Mutating a nanobody against a DUF4258 domain protein

The target was a DUF4258 domain-containing protein from Phycisphaerae, and the sequence used may be just one domain of it. The binding site combined exposed strands, where hydrophobic and charged side chains lay together, with neighboring loops and a short stretch of helix.

Target sequence: MRGMDAKARRALRTIRGCVRSERYIVLPHFTQQMDRRGLFWPDVLAVLDDPAEVKAQGFDRFSRRKWILTGTAADGLGVEIVCVLDVDERGEVTVFITIY

Starting nanobody (VHH): EVQLVESGGGLVRAGGSLRLSCAASLRPSPSVIVIAGWFRQDPGKEREFVAAIIWDQSFKSYPDSVKGRFTISKDNARNAVYLQMNNLKPEDTAVYYCAVEPDGGNPPNDDGYWGQGTQVTVSS

Here is the predicted structure of the unmutated complex.
């Protein structure tokens, strides 16, 4: 079992915090992919609560650090959540880009 | 299909201001902008992100190099995006490109998502 490094732990805490405080944005493509996979928001929450892996994956088109959270949906199938962390004047925001 | 037309560039002295405009034409109609942004590039260098706005939430983001000096904004009715550039510096000299990601967006490496650019030159 590979332990999560300090940057990944901070990112996960930030993402969880953003979700709890409703400081997140879900892009239309993310919703579309959830519909295609038969996934619902509780499946996203399950992955955030106990991800198998959290890793940085380069940058998006707007130079924001991408994070991949890998976990399991309620039906046991593997799920990858792609999001970015951004900051405005009020603090951190998580933008959910896509889900596989 | 996306067509983008930038305007508002020019020559300005350091400390001055410029306002860039970008009109987006999206097809098929009606189409929805998801994210809009501005990039800049000098010849021989990599493209540099300058500003972005997530359309529906009006969430704005900037790199440290322009934060506090540049402001992105939008006009829903015109499908237009703007960049107000204040306190300009010689290092802001570049060709500025508008970019738009419509609903059902394409990969980030597709050059068809930005216009032909507008030159900004800041003299010392």
């Amino acid at each position: 079992m590979r332990g999560m490094d300090a940057k990944a732990r901070r990112a996960l805490r930030t993402i969880r915090g953003c979700v709890r405080s409703e400081r997140y944005i879900v892009l239309p493509h993310f919703t579309q992919q959830m519909d295609r996979r038969g996934l619902f928001w509780p499946d996203v929450l399950a992955v955030l609560d106990d991800p198998a892996e959290v890793k940085a994956q380069g940058f998006d088109r707007f130079s924001r650090r991408k994070w991949i959270l890998t976990g399991t949906a309620a039906d046991g199938l593997g799920v990858e959540i792609v999001c970015v962390l951004d900051v405005d004047e009020r603090g951190e925001v998580t933008v959910f880009i896509t889900i596989y | 299909e996306v067509q983008l037309v930038e305007s508002g560039g020019g020559l300005v002295r350091a400390g001055g201001s410029l306002r860039l405009s970008c009109a987006a034409s999206l097809r098929p109609s009606p189409s929805v902008i998801v994210i809009a942004g501005w990039f800049r590039q000098d010849p021989g260098k990599e493209r540099e992100f300058v500003a972005a706005i997530i359309w529906d939430q009006s969430f704005k983001s900037y790199p440290d190099s322009v934060k506090g000096r540049f402001t992105i904004s939008k006009d829903n009715a015109r499908n237009a995006v703007y960049l107000q550039m204040n306190n300009l510096k010689p290092e802001d000299t570049a060709v500025y490109y508008c970019a738009v990601e419509p609903d059902g967006g394409n990969p980030p490496n597709d050059d068809g998502y930005w216009g032909q650019g507008t030159q900004v030159t800041v003299s010392s």

All structures and binding effects here were computed, and none was tested at the bench. Numbering runs sequentially along each chain, with no antibody scheme applied. Every mutation was in the nanobody, and each design was built from and compared with the best one so far, called the baseline.

In the starting model, the nanobody's Ile35, Phe39, Phe49 and Ala52 gathered around target Phe62. Its CDR2 lay against the target's strands near Ile25, while its Val34 and Asp103 met the helix at target Pro28 and Gln32.

1. Ile54→Val sent predicted affinity sharply down. This CDR2 isoleucine had rested against target Ile25 and Val95, and with valine the complex could not be modeled reliably. Valine is only one carbon shorter, which suggests that this hydrophobic patch needed the full reach of the side chain. The mutation was dropped.

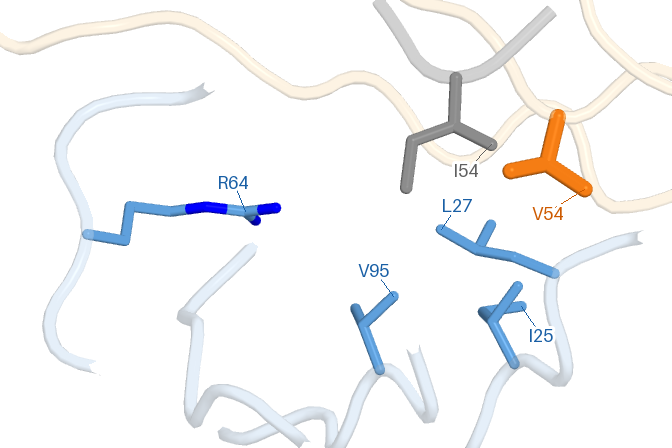
Ile54→Val near target Ile25, Leu27, Arg64 and Val95, with the old side chain in gray, the new one in orange and target residues in blue. These views use one predicted model apiece and draw its polar contacts as dashes; the text follows the consensus of the predictions, so the two can differ.

2. For Gln57→Val, the predicted change in binding was a decrease. Both side chains touched target Ile25 from CDR2, but the nanobody shifted position with valine. The contacts did not explain the loss, although a branched residue may have suited the loop less well than flexible glutamine. Gln57 stayed.

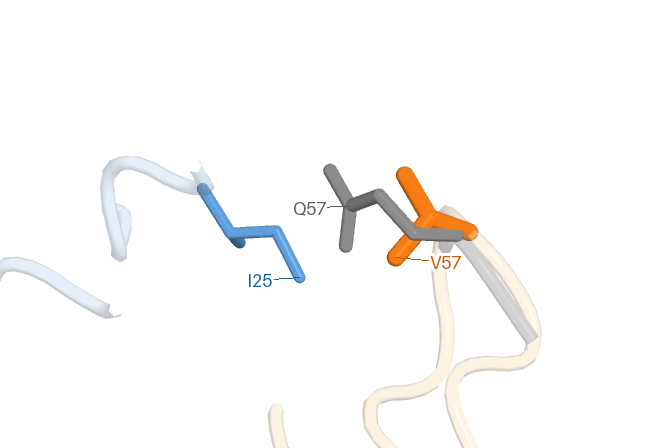
Gln57→Val beside target Ile25.

3. The Phe59→Lys mutation severely compromised predicted affinity for the target. The CDR2 ring had spanned target Ile25, Asp86, Asp88 and Val93, whereas lysine left no dependable binding arrangement. A positive charge near two aspartates looks attractive, but it apparently could not replace a broad, flat surface. The baseline was unchanged.

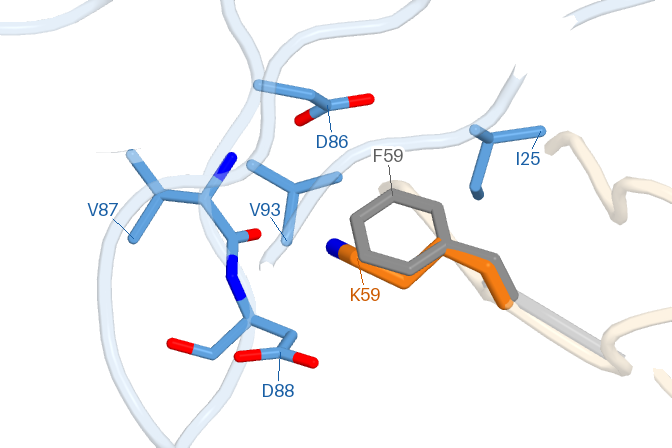
Phe59→Lys, overlaid on the earlier design's pose, with target Ile25, Asp86, Val87, Asp88 and Val93.

4. Phe59→Leu was expected to weaken binding greatly. Leucine kept the position hydrophobic, yet the model no longer settled on a placement. Covering the same four target residues probably depended on the ring's size and shape as well as its greasiness. Phenylalanine was retained.

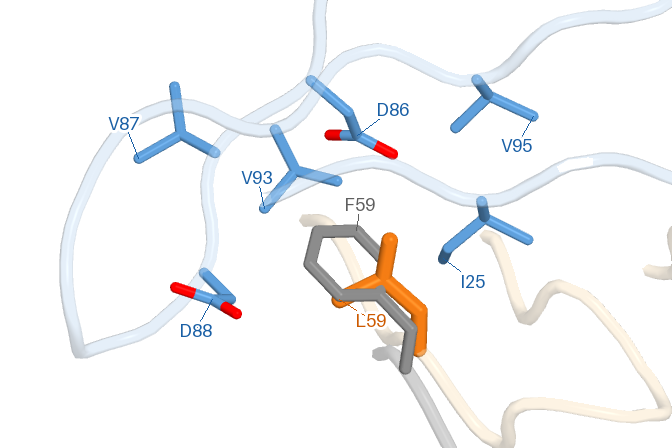
Phe59→Leu among target Ile25, Asp86, Val87, Asp88, Val93 and Val95.

5. The design with Val34→Arg and Asp103→Ser showed a large loss in predicted affinity. Val34 in CDR1 had touched target Pro28, and Asp103 in CDR3 had hydrogen-bonded to target Gln32. Both contacts with the helix were altered at once and no trustworthy complex emerged, so the blame could not be divided. Neither mutation was kept.

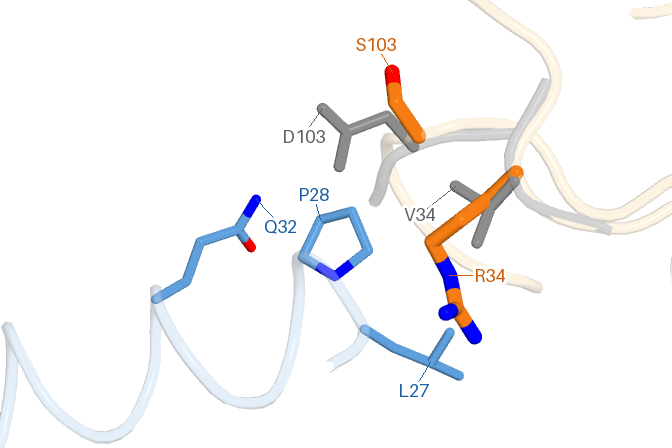
Val34→Arg and Asp103→Ser, overlaid on the earlier design's pose, with target Leu27, Pro28 and Gln32.

6. With Val34→Asp, predicted affinity fell steeply. Valine's contact with target Pro28 gave way to an uncertain docking. A carboxylate pressed against a proline ring would lose water without gaining a partner, so this spot likely preferred a nonpolar residue. Val34 remained.

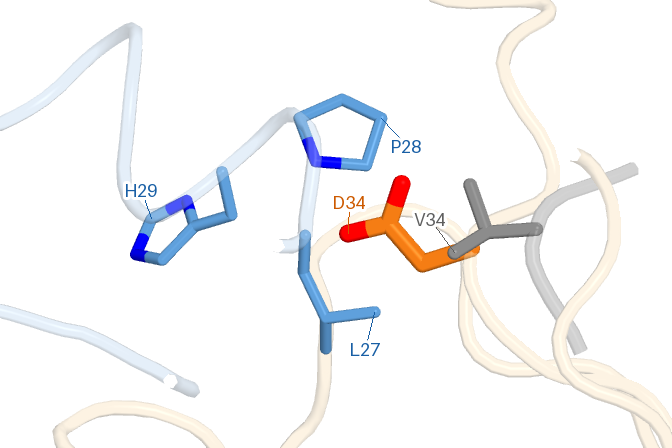
Val34→Asp near target Leu27, Pro28 and His29.

7. Asp103→Thr produced essentially no change in predicted binding. The hydrogen bond to target Gln32 disappeared and threonine made no lasting contact, while nanobody Trp114 picked up one with target Arg61. Either the bond was worth little or the new contact offset it. The baseline stood.

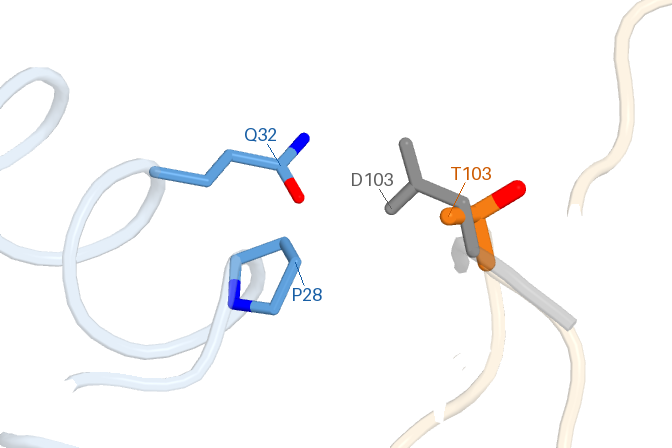
Asp103→Thr near target Pro28 and Gln32.

8. Together, Ala52→Ile and Gln57→Leu badly compromised predicted affinity. These CDR2 residues had contacted target Phe62 and Ile25, respectively, and the variant could not be placed with any certainty. Isoleucine may have crowded Phe62, but position 57 had already proved sensitive, so either could have been responsible. Both were discarded.

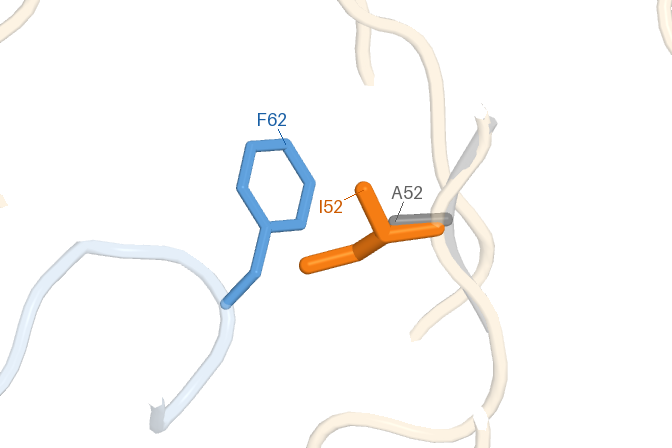
Ala52→Ile, overlaid on the earlier design's pose, beside target Phe62.

9. Ile35→Arg with Gly112→Met was expected to improve binding greatly. In CDR1, arginine preserved isoleucine's contact with target Phe62, reached target Leu27 and formed a salt bridge with target Asp60. In CDR3, methionine lay against target Arg61 and Phe62, where glycine had made no consistent contact. In the framework, Phe49 gained target Arg64 and Phe39 lost target Arg61.

Arginine can offer both a nonpolar stalk and a charged tip, and methionine plausibly filled empty space beside the target loop. Their separate shares were unknown, and the pair became the new baseline.

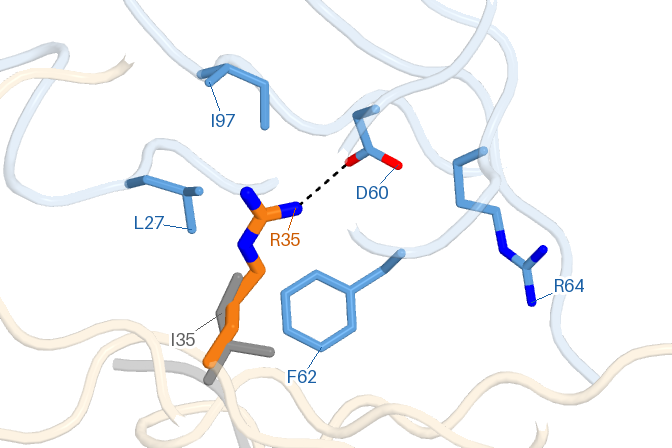
Ile35→Arg with target Leu27, Asp60, Phe62, Arg64 and Ile97.

10. The variant carrying Phe59→Thr and Gly104→Ser suffered a large loss in predicted affinity. It had no credible bound arrangement. Gly104 in CDR3 had not steadily touched the target, so removing the ring from target Ile25 and Val93 was the likelier cause, though serine could also have constrained the loop. Neither was carried forward.

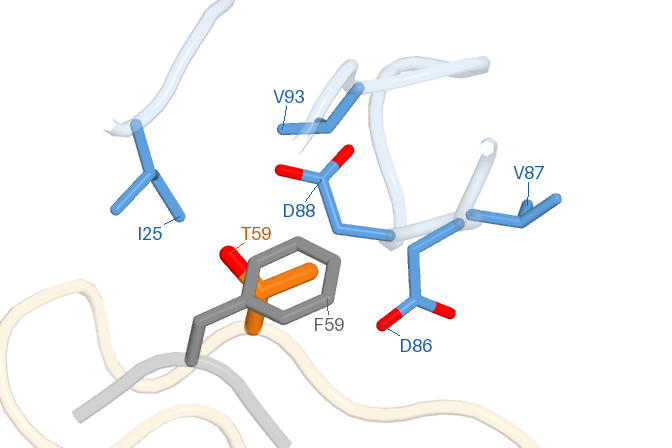
Phe59→Thr with target Ile25, Asp86, Val87, Asp88 and Val93.

11. Gly37→Trp plus Asp111→Trp drove predicted affinity far down. Gly37 in CDR1 had only grazed target Phe62, and Asp111 in CDR3 had only grazed target Arg61. With two bulky indoles the complex became uncertain, perhaps because one or both lacked room. A light contact need not mean there is a cavity to fill. The baseline held.

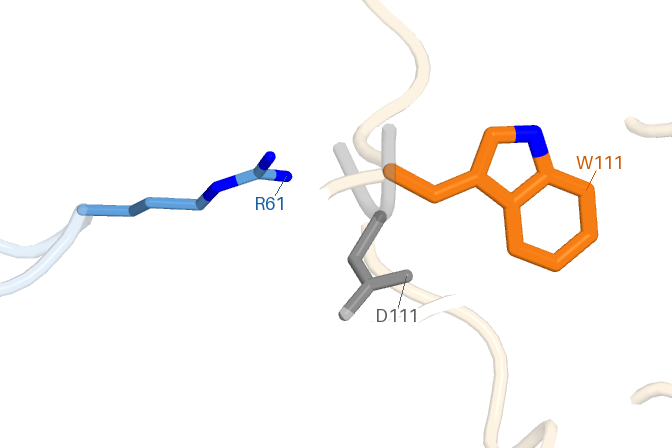
Asp111→Trp, overlaid on the earlier design's pose, beside target Arg61.

12. For Arg35→Val with Phe59→Leu, the computed change in binding was a large decrease. Valine removed the charge that had paired with target Asp60, leucine removed the ring from the strands, and no reliable complex resulted. Phe59→Leu had been very damaging alone in design 4, so this said little about Val35. Both were dropped.

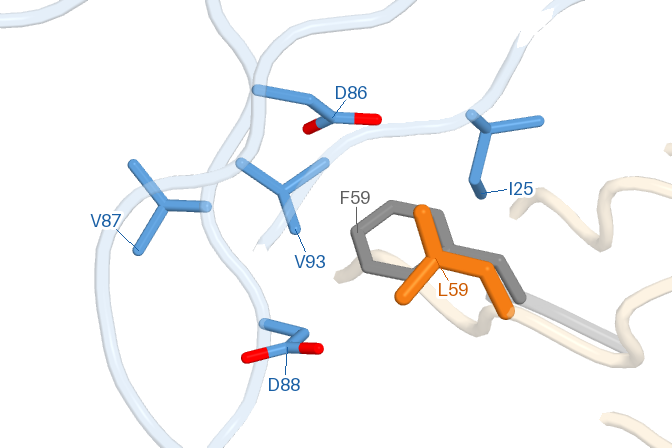
Phe59→Leu with target Ile25, Asp86, Val87, Asp88 and Val93.

13. The Phe59→Trp mutation reduced predicted affinity for the target. Tryptophan kept all of phenylalanine's partners and added a hydrogen bond to target Asp88, while nanobody Ile54 gained target Leu27. The contacts therefore did not account for the decline. An aromatic ring seemed to preserve the binding mode, but the larger one may have fitted less comfortably. Phe59 stayed.

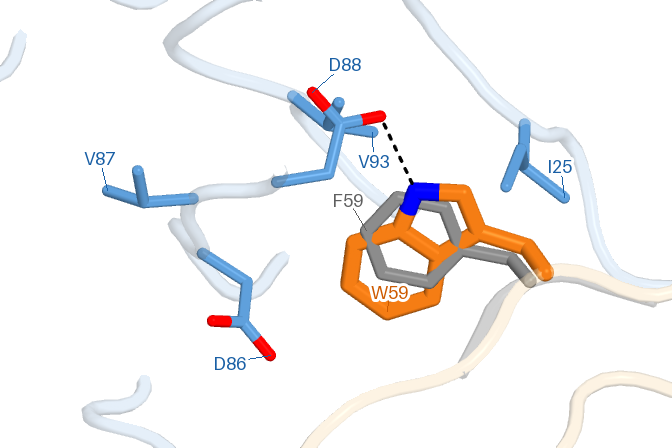
Phe59→Trp with target Ile25, Asp86, Val87, Asp88 and Val93.

14. Arg35→Asp was expected to weaken binding substantially. Aspartate still touched target Phe62, but lost target Leu27 and traded the salt bridge with target Asp60 for one with target Arg64. Nanobody Ile54 gained Arg64, while Phe49 lost it and Val34 lost a contact with Leu27. Salt bridges were evidently not interchangeable: a short acid near Asp60 probably brought repulsion and poorer packing. Arg35 was retained.

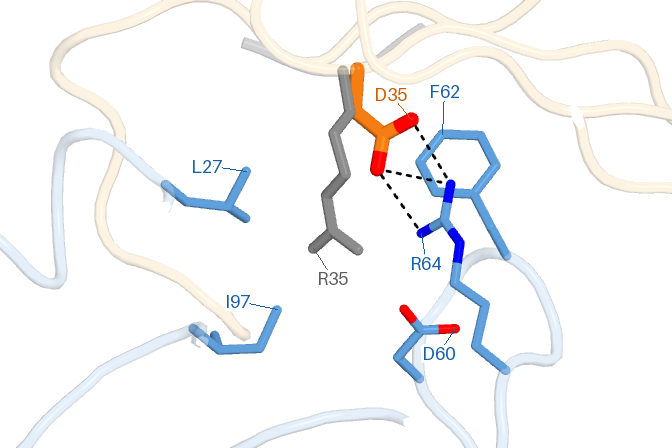
Arg35→Asp with target Leu27, Asp60, Phe62, Arg64 and Ile97.

15. The design combining Asp111→Tyr and Met112→Phe showed a major loss in predicted affinity. Asp111 had brushed target Arg61, and Met112 had fitted against both Arg61 and Phe62. With adjacent rings in CDR3, the model found no convincing placement. Excess bulk or the loss of the acid near Arg61 could explain this, and neither mutation was kept.

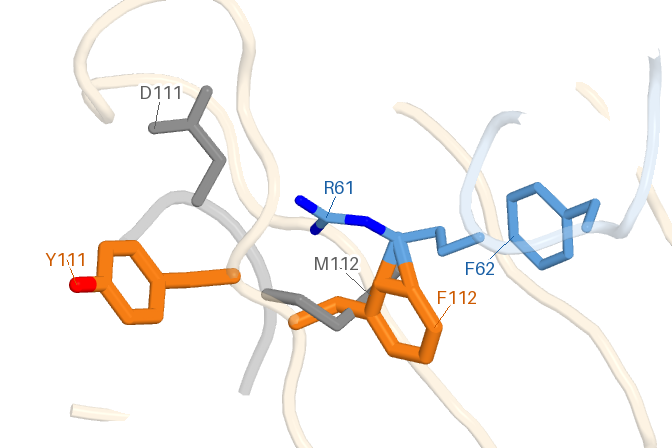
Met112→Phe and Asp111→Tyr beside target Arg61 and Phe62.

16. With Asp103→Tyr, predicted affinity went up. Aspartate's hydrogen bond to target Gln32 was replaced by packing against both Gln32 and Pro28. Aromatic rings often sit well on proline, and since threonine had been neutral here, the benefit likely came from added surface contact more than from removing the charge. This became the baseline.

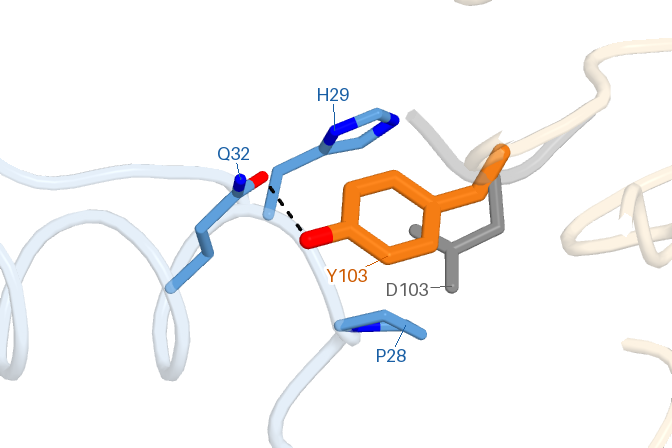
Asp103→Tyr with target Pro28, His29 and Gln32.

17. For Ile54→Tyr with Met112→Leu, the predicted change in binding was a decrease. Tyrosine kept target Ile25 and Val95, reached target Leu27 and hydrogen-bonded to target Asp86. Nanobody Phe59 gained target Val87, and nanobody Ser61 bonded to target Arg64. Leucine retained methionine's partners, but framework Phe49 lost target Phe62 and Ser63. Disturbed packing around that loop may have outweighed the gains, and the pair was set aside.

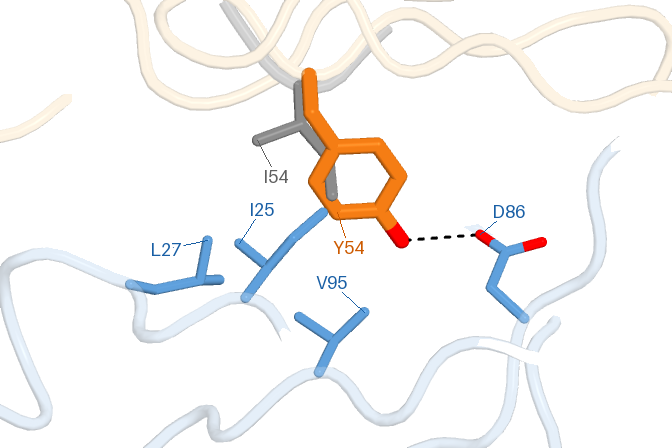
Ile54→Tyr with target Ile25, Leu27, Asp86 and Val95.

18. Ala36→Met with Ile54→Tyr boosted predicted affinity for the target. Tyrosine again added target Leu27 to Ile25 and Val95, this time without the bond to Asp86. The Phe59 contact with target Val87 and the Ser61 bond to target Arg64 returned, while nanobody Val34 and Arg35 gave up Leu27. Met36 in CDR1, like alanine before it, hardly touched target Phe62.

Fuller coverage of the hydrophobic patch was a plausible cause, which would point to Leu112 as the problem in design 17. However, tyrosine was never tested alone, and Met36 could have helped indirectly. Both mutations were kept.

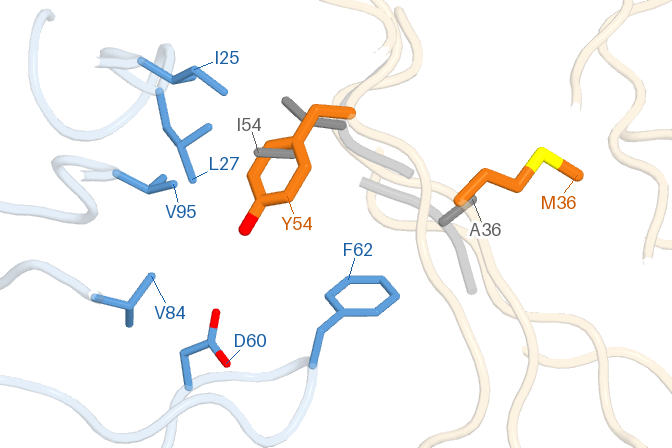
Ile54→Tyr and Ala36→Met with target Ile25, Leu27, Asp60, Phe62, Val84 and Val95.

Design 18 was the best overall, with a confidently modeled interface and much stronger predicted binding than the start. It carried Ile35→Arg, Ala36→Met, Ile54→Tyr, Asp103→Tyr and Gly112→Met.

Final nanobody: EVQLVESGGGLVRAGGSLRLSCAASLRPSPSVIVRMGWFRQDPGKEREFVAAIYWDQSFKSYPDSVKGRFTISKDNARNAVYLQMNNLKPEDTAVYYCAVEPYGGNPPNDDMYWGQGTQVTVSS

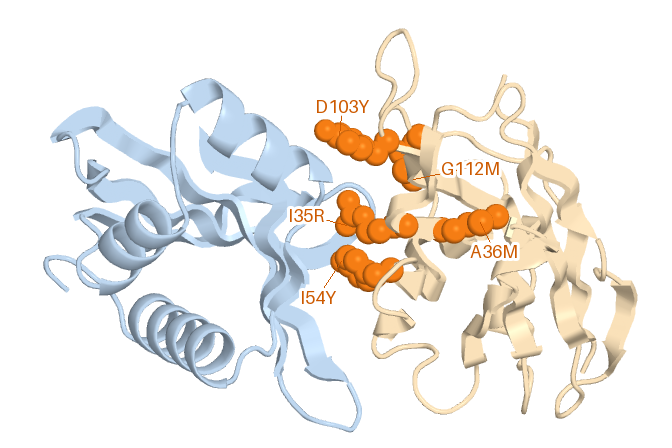
The whole final complex, with the target in pale blue, the nanobody in pale orange and side chains that differ from the start as orange spheres.

Taken together, the predictions favored a binder that covered three areas. On the strands, they favored phenylalanine at nanobody position 59, across target Ile25, Val93 and the Asp86 to Asp88 stretch. Beside it, position 54 did best with a sizable hydrophobic side chain: isoleucine, or tyrosine when paired with Met36. Gln57 and the hydrogen-bonding Ser61 completed this area.

At the target loop, they favored surrounding Phe62 with nanobody Phe39, Phe49, a small Ala52 and a flexible Met112, with Arg35 reaching target Asp60. The final model also paired nanobody Glu101 with target Arg61, though that position was never varied. At the helix, they favored nonpolar Val34 and aromatic Tyr103 against target Pro28.

They disfavored every replacement tried for Phe59, valine at 54 or 57, and an acid at 34 or 35. Added bulk at 37, 52, 111 or in place of Met112 also looked risky, although that evidence came only from paired mutations. An extra hydrogen bond or a different salt bridge was no guarantee of better predicted binding.